The target is a UrcA family protein from Burkholderiales, possibly a single domain of it, and the binder is a nanobody. All structures and binding outcomes here are model predictions, not measurements.

Target sequence: MEAVSVQYMKIKSGLVWAGLWWALVPHANAVIGPYPTIRVKELPDPLRSVWVELKPEMTPMSHCAVAFDSHTDGEKMLIRCSIHIKMSAEGERRAMRYCEEKRAEKNIKAPCRLVQE

Starting nanobody, numbered sequentially rather than by an antibody scheme: QVQLQESGGGLVQAGGSLRLSCAASGNIISNKRMGWYRQAPGKEREFVAGIRRSRISYADSVKGRFTISRDNAKNTVYLQMNSLKPEDTAVYYCAAIIDMVGEFYWGQGTQVTVSS

The two are predicted to dock like this:
Amino acid sequence: MEAVSVQYMKIKSGLVWAGLWWALVPHANAVIGPYPTIRVKELPDPLRSVWVELKPEMTPMSHCAVAFDSHTDGEKMLIRCSIHIKMSAEGERRAMRYCEEKRAEKNIKAPCRLVQE
Amino acid sequence: QVQLQESGGGLVQAGGSLRLSCAASGNIISNKRMGWYRQAPGKEREFVAGIRRSRISYADSVKGRFTISRDNAKNTVYLQMNSLKPEDTAVYYCAAIIDMVGEFYWGQGTQVTVSS
């Protein structure tokens, strides 16, 4: 990674930096998964209720993706889950793909996000 | 396409009972997640009760007072509401949730008003 951007950002007004340099910042984003996320508690209640009902069937490899343009209009909400997948990365990819395909059908503008606790 | 029609709402005194019905088009009820949700003015729509095959779940606020059931021969889901309280006042919606596809089909809703 080229070091041209380490001087990043965030840092400065009332703070004192000593020895900053390098290692830390933003390029480090390589360890973050490729998909955006949303926490369960931020879901509209209908979507959260489906997730809660599915949880007993889920394993650590199971994933759900959601999209919604409304907290009240169920036609503008969706959730897609991959429950029987044995590899976490495959589960994430499938949940997101299922969600994006259905999002296009329902004309939901907000992008799909993986649900995390 | 799934169509859902609720009925049975109305005005009732606190402590009273009502039974809501949800008639569904097609023969989808036995193998689908069906549920009741409610929405009071100015609030988000919230889960009340759900049924899938033999698994039943309730929101904490209605446990022991409400009972969800299903009659597959009539393609109908019911919500028996007992010991009604003013805070149960809301429009009640039936929902069909298509497996893991996450698609919700909603009815038009039926008003339940509980007066003190």

The target's site includes a helical stretch from Asp45 to Glu57, a loop around His71, a strand from Met77 to Arg80, and the helical residues Lys102 and Lys106. Each variant is compared with the baseline, the best design so far.

Problem: With S57N in CDR2, is predicted binding tightened or loosened?

Solution: Tightened, by the look of it, and Asn57 joins the baseline. Serine and asparagine both just graze the target's Glu53, so the contacts leave the gain unexplained.

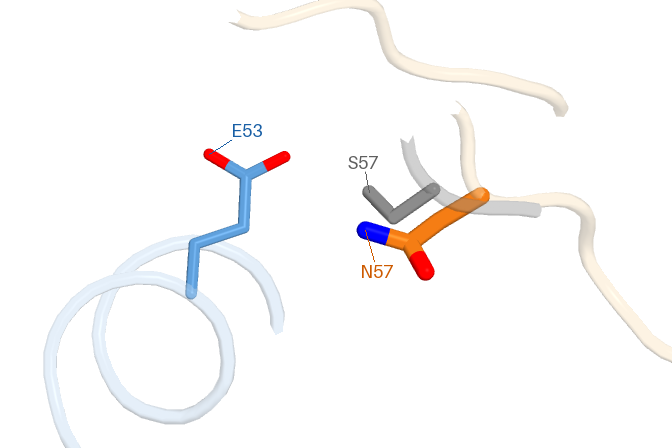
S57N beside the target's Glu53, with the old side chain gray, the new one orange and target residues blue. In every panel, a dashed line is a polar contact in that particular model; the description keeps to bonds found in a majority of the models.

Problem: Rate M100L with V101Y in CDR3: helps, hurts, or neutral?

Solution: Hurts, the model predicts, so the baseline stands. Met100 only brushes the target's Cys81, whereas leucine rests against its Ile83. Tyrosine, like valine, lies against the target's Arg80. These contacts reveal no clear cause, and neither replacement can be singled out.

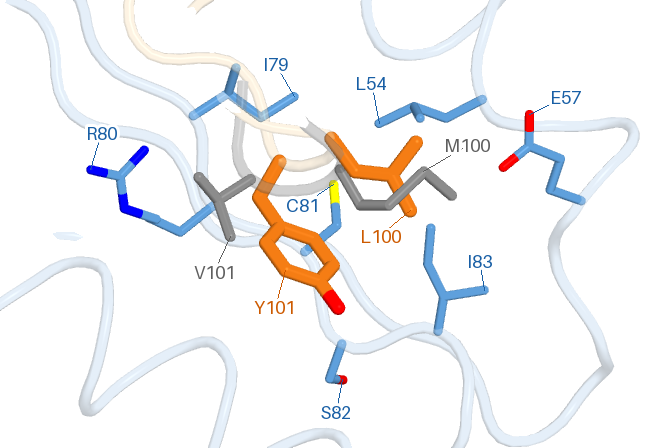
M100L and V101Y near the target's Arg80, Cys81 and Ile83.

Problem: Is predicted binding gained or reduced with R55L in CDR2?

Solution: Neither; it is about the same, and Arg55 stays. Arginine skims the target's Glu53 and Pro56, while leucine makes no lasting contact. There is apparently little here to lose.

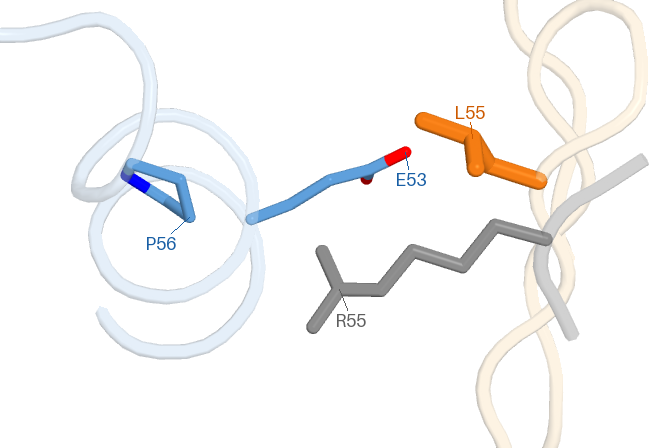
R55L with the target's Glu53 and Pro56.

Problem: Does I28S in CDR1, with G50A in CDR2, hurt predicted binding?

Solution: No, it helps, and both enter the baseline. Position 28 has no stable contact before or after. Alanine's added methyl lightly touches the target's Glu53, which glycine does not reach. So small a difference hardly explains the gain, and the credit cannot be divided.

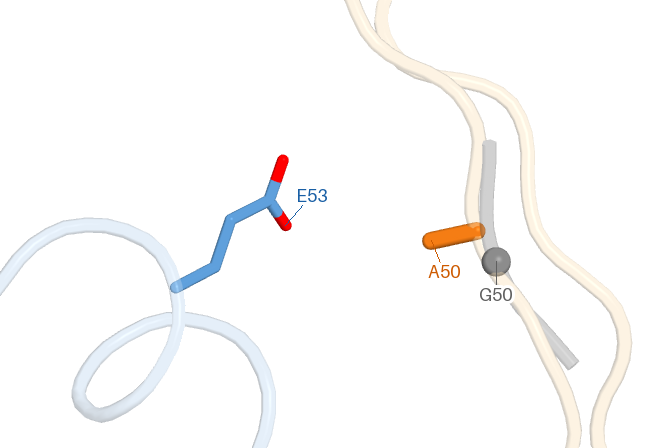
G50A beside the target's Glu53.

Problem: Would the binder be expected to bind better or worse after N57Q in CDR2 and F104Y in CDR3?

Solution: Much worse, and both are dropped. Gln57 reaches further than asparagine, hydrogen-bonding to the backbone of the target's Ser49. Phe104 sits against the target's Pro46, Leu47 and Val50; tyrosine loses Leu47 and hydrogen-bonds to the Pro46 backbone. A hydroxyl may suit this nonpolar patch poorly, though either replacement could be responsible.

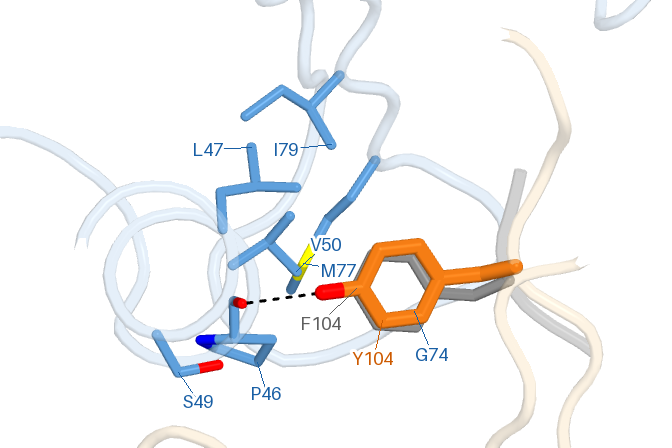
F104Y among target residues including Pro46, Leu47 and Val50.

Problem: With R33K in CDR1, is modelled binding tightened or loosened?

Solution: Greatly loosened, so Arg33 stays. Arginine forms a salt bridge with the target's Glu53, but with lysine the model cannot place the binder reliably. Both are positive, so charge alone is evidently insufficient; arginine's broad, flat tip may matter.

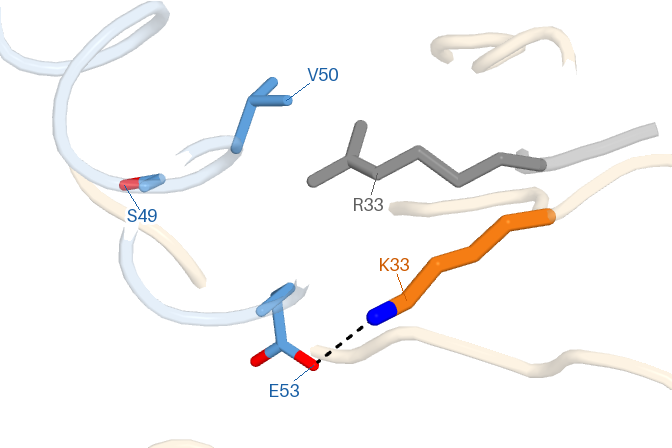
R33K with the target's Ser49, Val50 and Glu53.

Problem: Rate D99L in CDR3: is it predicted to help, hurt, or be neutral?

Solution: It helps, and joins the baseline. Aspartate has no stable contact, whereas leucine settles against the target's Leu54. A nonpolar side chain plausibly suits this neighbor better than a negative charge near an acidic helix. The binder's Glu103 also gains a salt bridge to the target's Lys106.

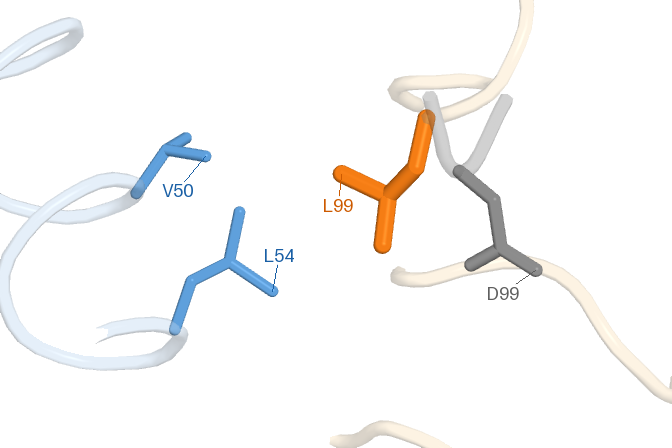
D99L near the target's Val50 and Leu54.

Problem: Is computed binding gained or reduced with R33G in CDR1 and G102L in CDR3?

Solution: Sharply reduced, and the baseline stands. Arg33 bonds to the target's Ser49 and Glu53, while Gly102 makes a backbone-to-backbone hydrogen bond with its Ile79. The variant yields no trustworthy complex, and with both positions altered the cause remains open.

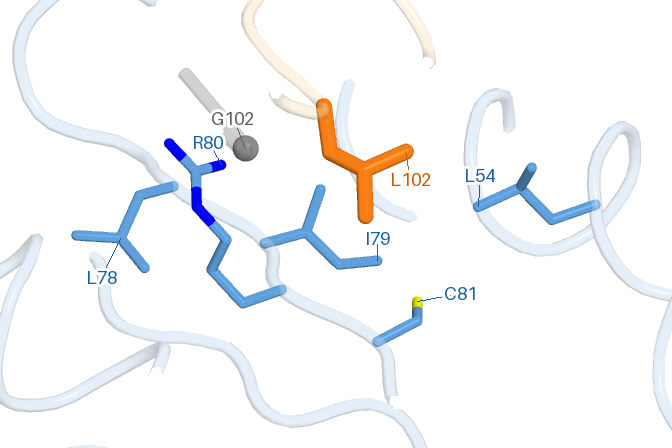
G102L near the target's Leu54 and the strand from Leu78 to Cys81.

Problem: Does R52M in CDR2 hurt predicted binding?

Solution: Yes, it hurts, so Arg52 is kept. Arginine forms salt bridges with the target's Glu53 and Glu57. Uncharged methionine merely grazes Glu53, which suggests that this acidic pair rewards a positive partner.

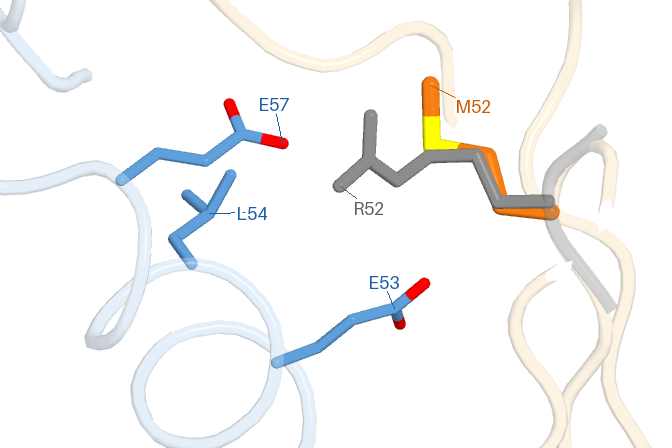
R52M with the target's Glu53, Leu54 and Glu57.

Problem: Would the binder be expected to bind better or worse after G102R in CDR3?

Solution: Far worse, and glycine stays. The baseline's backbone bond to the target's Ile79 gives way to a complex the model cannot settle on. Close pairing with the strand may depend on glycine's small size or flexibility.

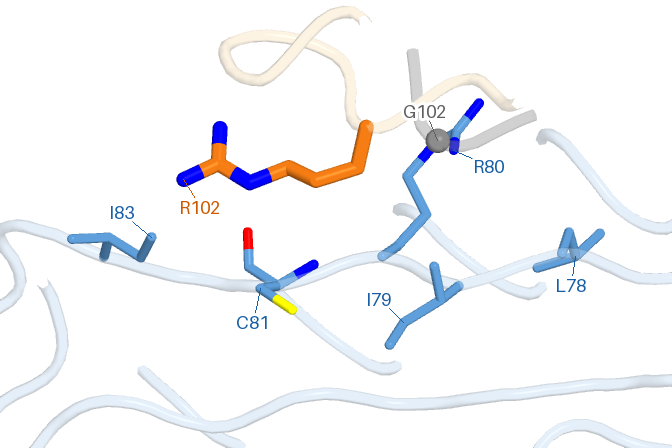
G102R along the target's strand, including Ile79 and Arg80.

Problem: With G102W, is predicted binding tightened or loosened?

Solution: Loosened a great deal, leaving the baseline unchanged. Tryptophan presses against the target's Val50, Leu54 and Ile79, but the backbone bond to Ile79 disappears. The binder's Leu99 also loses the target's Leu54, and Met100 its backbone bond to Arg80. The ring seems to push the loop out of place.

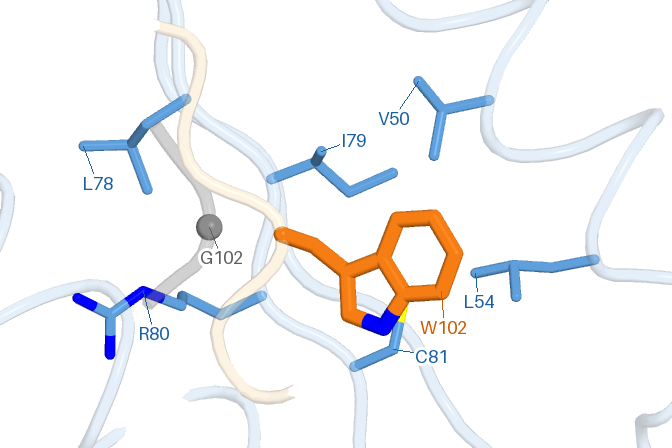
G102W among target residues including Val50, Leu54 and Ile79.

Problem: Rate V101I with G102S in CDR3: helps, hurts, or neutral?

Solution: Hurts badly, by prediction, and neither is kept. Val101 and Gly102 make backbone bonds to the target's Arg80 and Ile79, respectively, whereas the variant has no dependable placement. Even serine may be too much at 102, although isoleucine's part is not isolated.

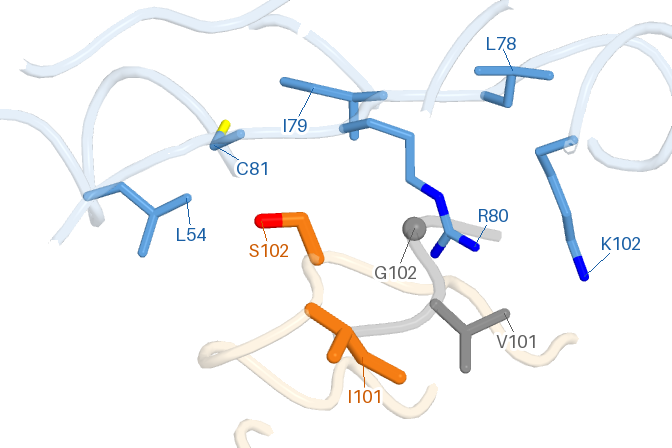
V101I and G102S near the target's Ile79, Arg80 and Lys102.

Problem: Is modelled binding gained or reduced with V101D in CDR3?

Solution: Gained, and Asp101 enters the baseline. Valine's backbone bond to the target's Arg80 is exchanged for a salt bridge to its Lys102. A short acidic side chain probably suits these basic surroundings.

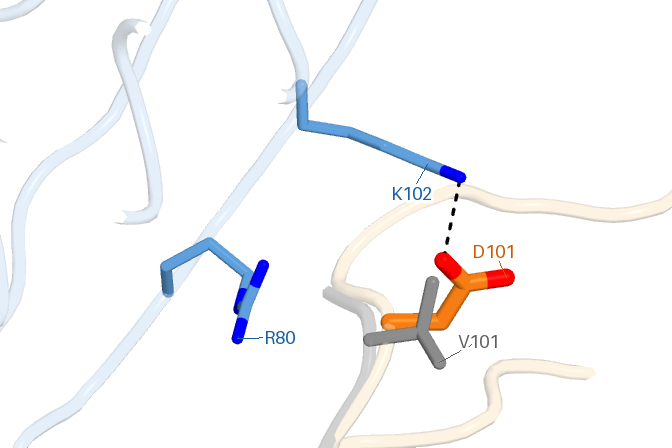
V101D with the target's Arg80 and Lys102.

Problem: Does R55K in CDR2, with G102L in CDR3, hurt predicted binding?

Solution: Yes, severely, so the baseline stands. Arg55 now has a salt bridge to the target's Glu57, which lysine loses. Leu102 touches the target's Leu54, Ile79 and Cys81 but forfeits glycine's backbone bond. This echoes the other replacements of Gly102, though R55K may contribute.

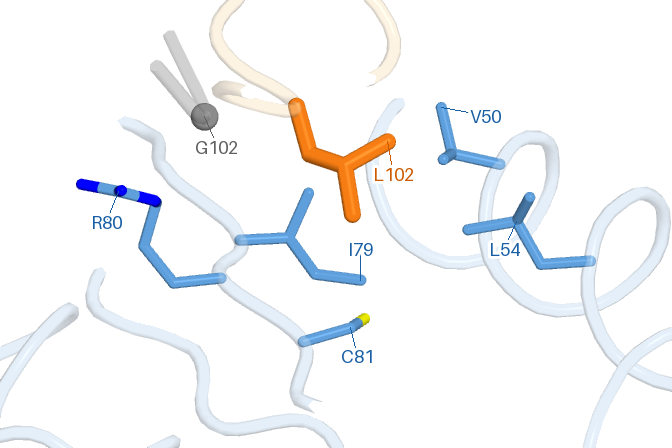
G102L among target residues including Leu54, Ile79 and Cys81.

Problem: Would the binder be expected to bind better or worse after R53G in CDR2?

Solution: Neither, it should be similar, and Arg53 is retained. Arginine only brushes the target's Glu57 and glycine makes no lasting contact, so this side chain appears to add little.

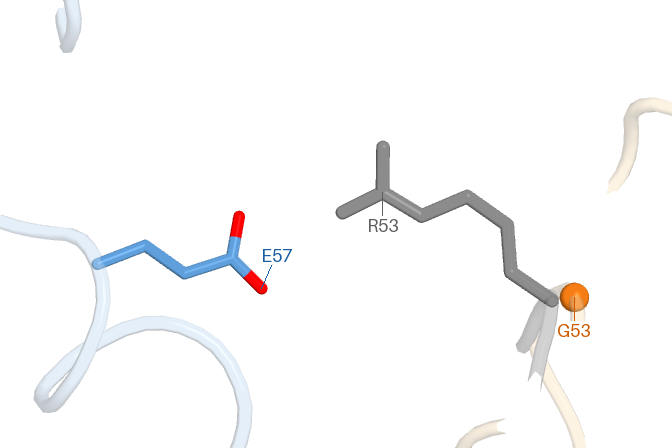
R53G near the target's Glu57.

Problem: With R33F in CDR1, is predicted binding tightened or loosened?

Solution: Tightened, by the look of it, and Phe33 joins the baseline. The ring keeps arginine's packing against the target's Val50 and Glu53 while giving up its polar bonds to Ser49 and Glu53. The binder's Arg55 and Asn57 now bond to Glu53, while Asp101 touches the target's Lys102 without a salt bridge. Given the lysine result, a flat packing surface may matter more than charge at 33.

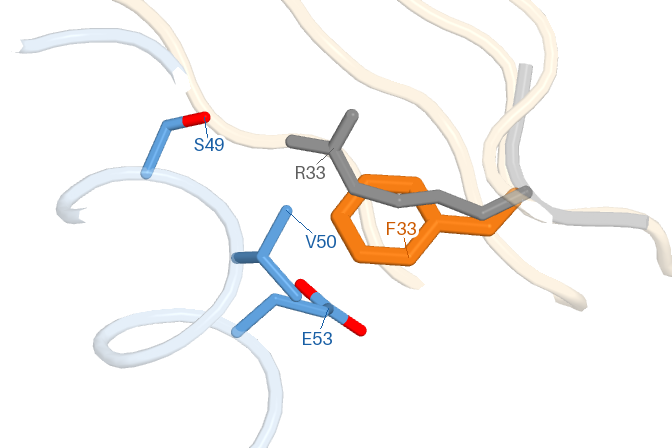
R33F with the target's Ser49, Val50 and Glu53.

The best design carries I28S, R33F, G50A, S57N, D99L and V101D. It is predicted to bind far better than the starting nanobody, with a confidently modelled interface.

Final sequence: QVQLQESGGGLVQAGGSLRLSCAASGNSISNKFMGWYRQAPGKEREFVAAIRRSRINYADSVKGRFTISRDNAKNTVYLQMNSLKPEDTAVYYCAAIILMDGEFYWGQGTQVTVSS

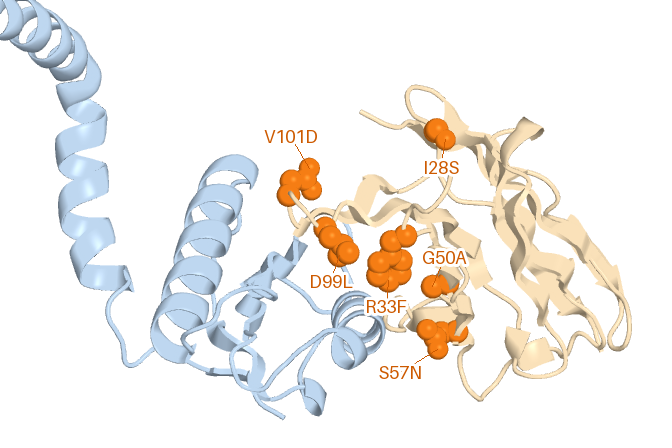
The final complex, with the target pale blue, the binder pale orange and side chains that differ from the start as orange spheres.

The predictions favor nonpolar cover for the target's helix: binder Phe33 on Val50, Leu99 on Leu54, and Phe104 on Pro46, Leu47 and Val50. Framework residues Tyr37, Phe47 and Trp106 add contacts, though they go untested. The target's Glu53 and Glu57 call for a positive charge at binder position 52, with asparagine favored over serine at 57; the arginines at 53 and 55 seem less important. The target's Lys102 and Lys106 suit acidic partners, here Asp101 and Glu103.

Above all, the predictions favor glycine at binder position 102, paired by its backbone with the target's Ile79, since every variant replacing it fares far worse. They also argue against lysine at 33, losing the charge at 52, and accepting new side-chain contacts at the cost of that strand pairing.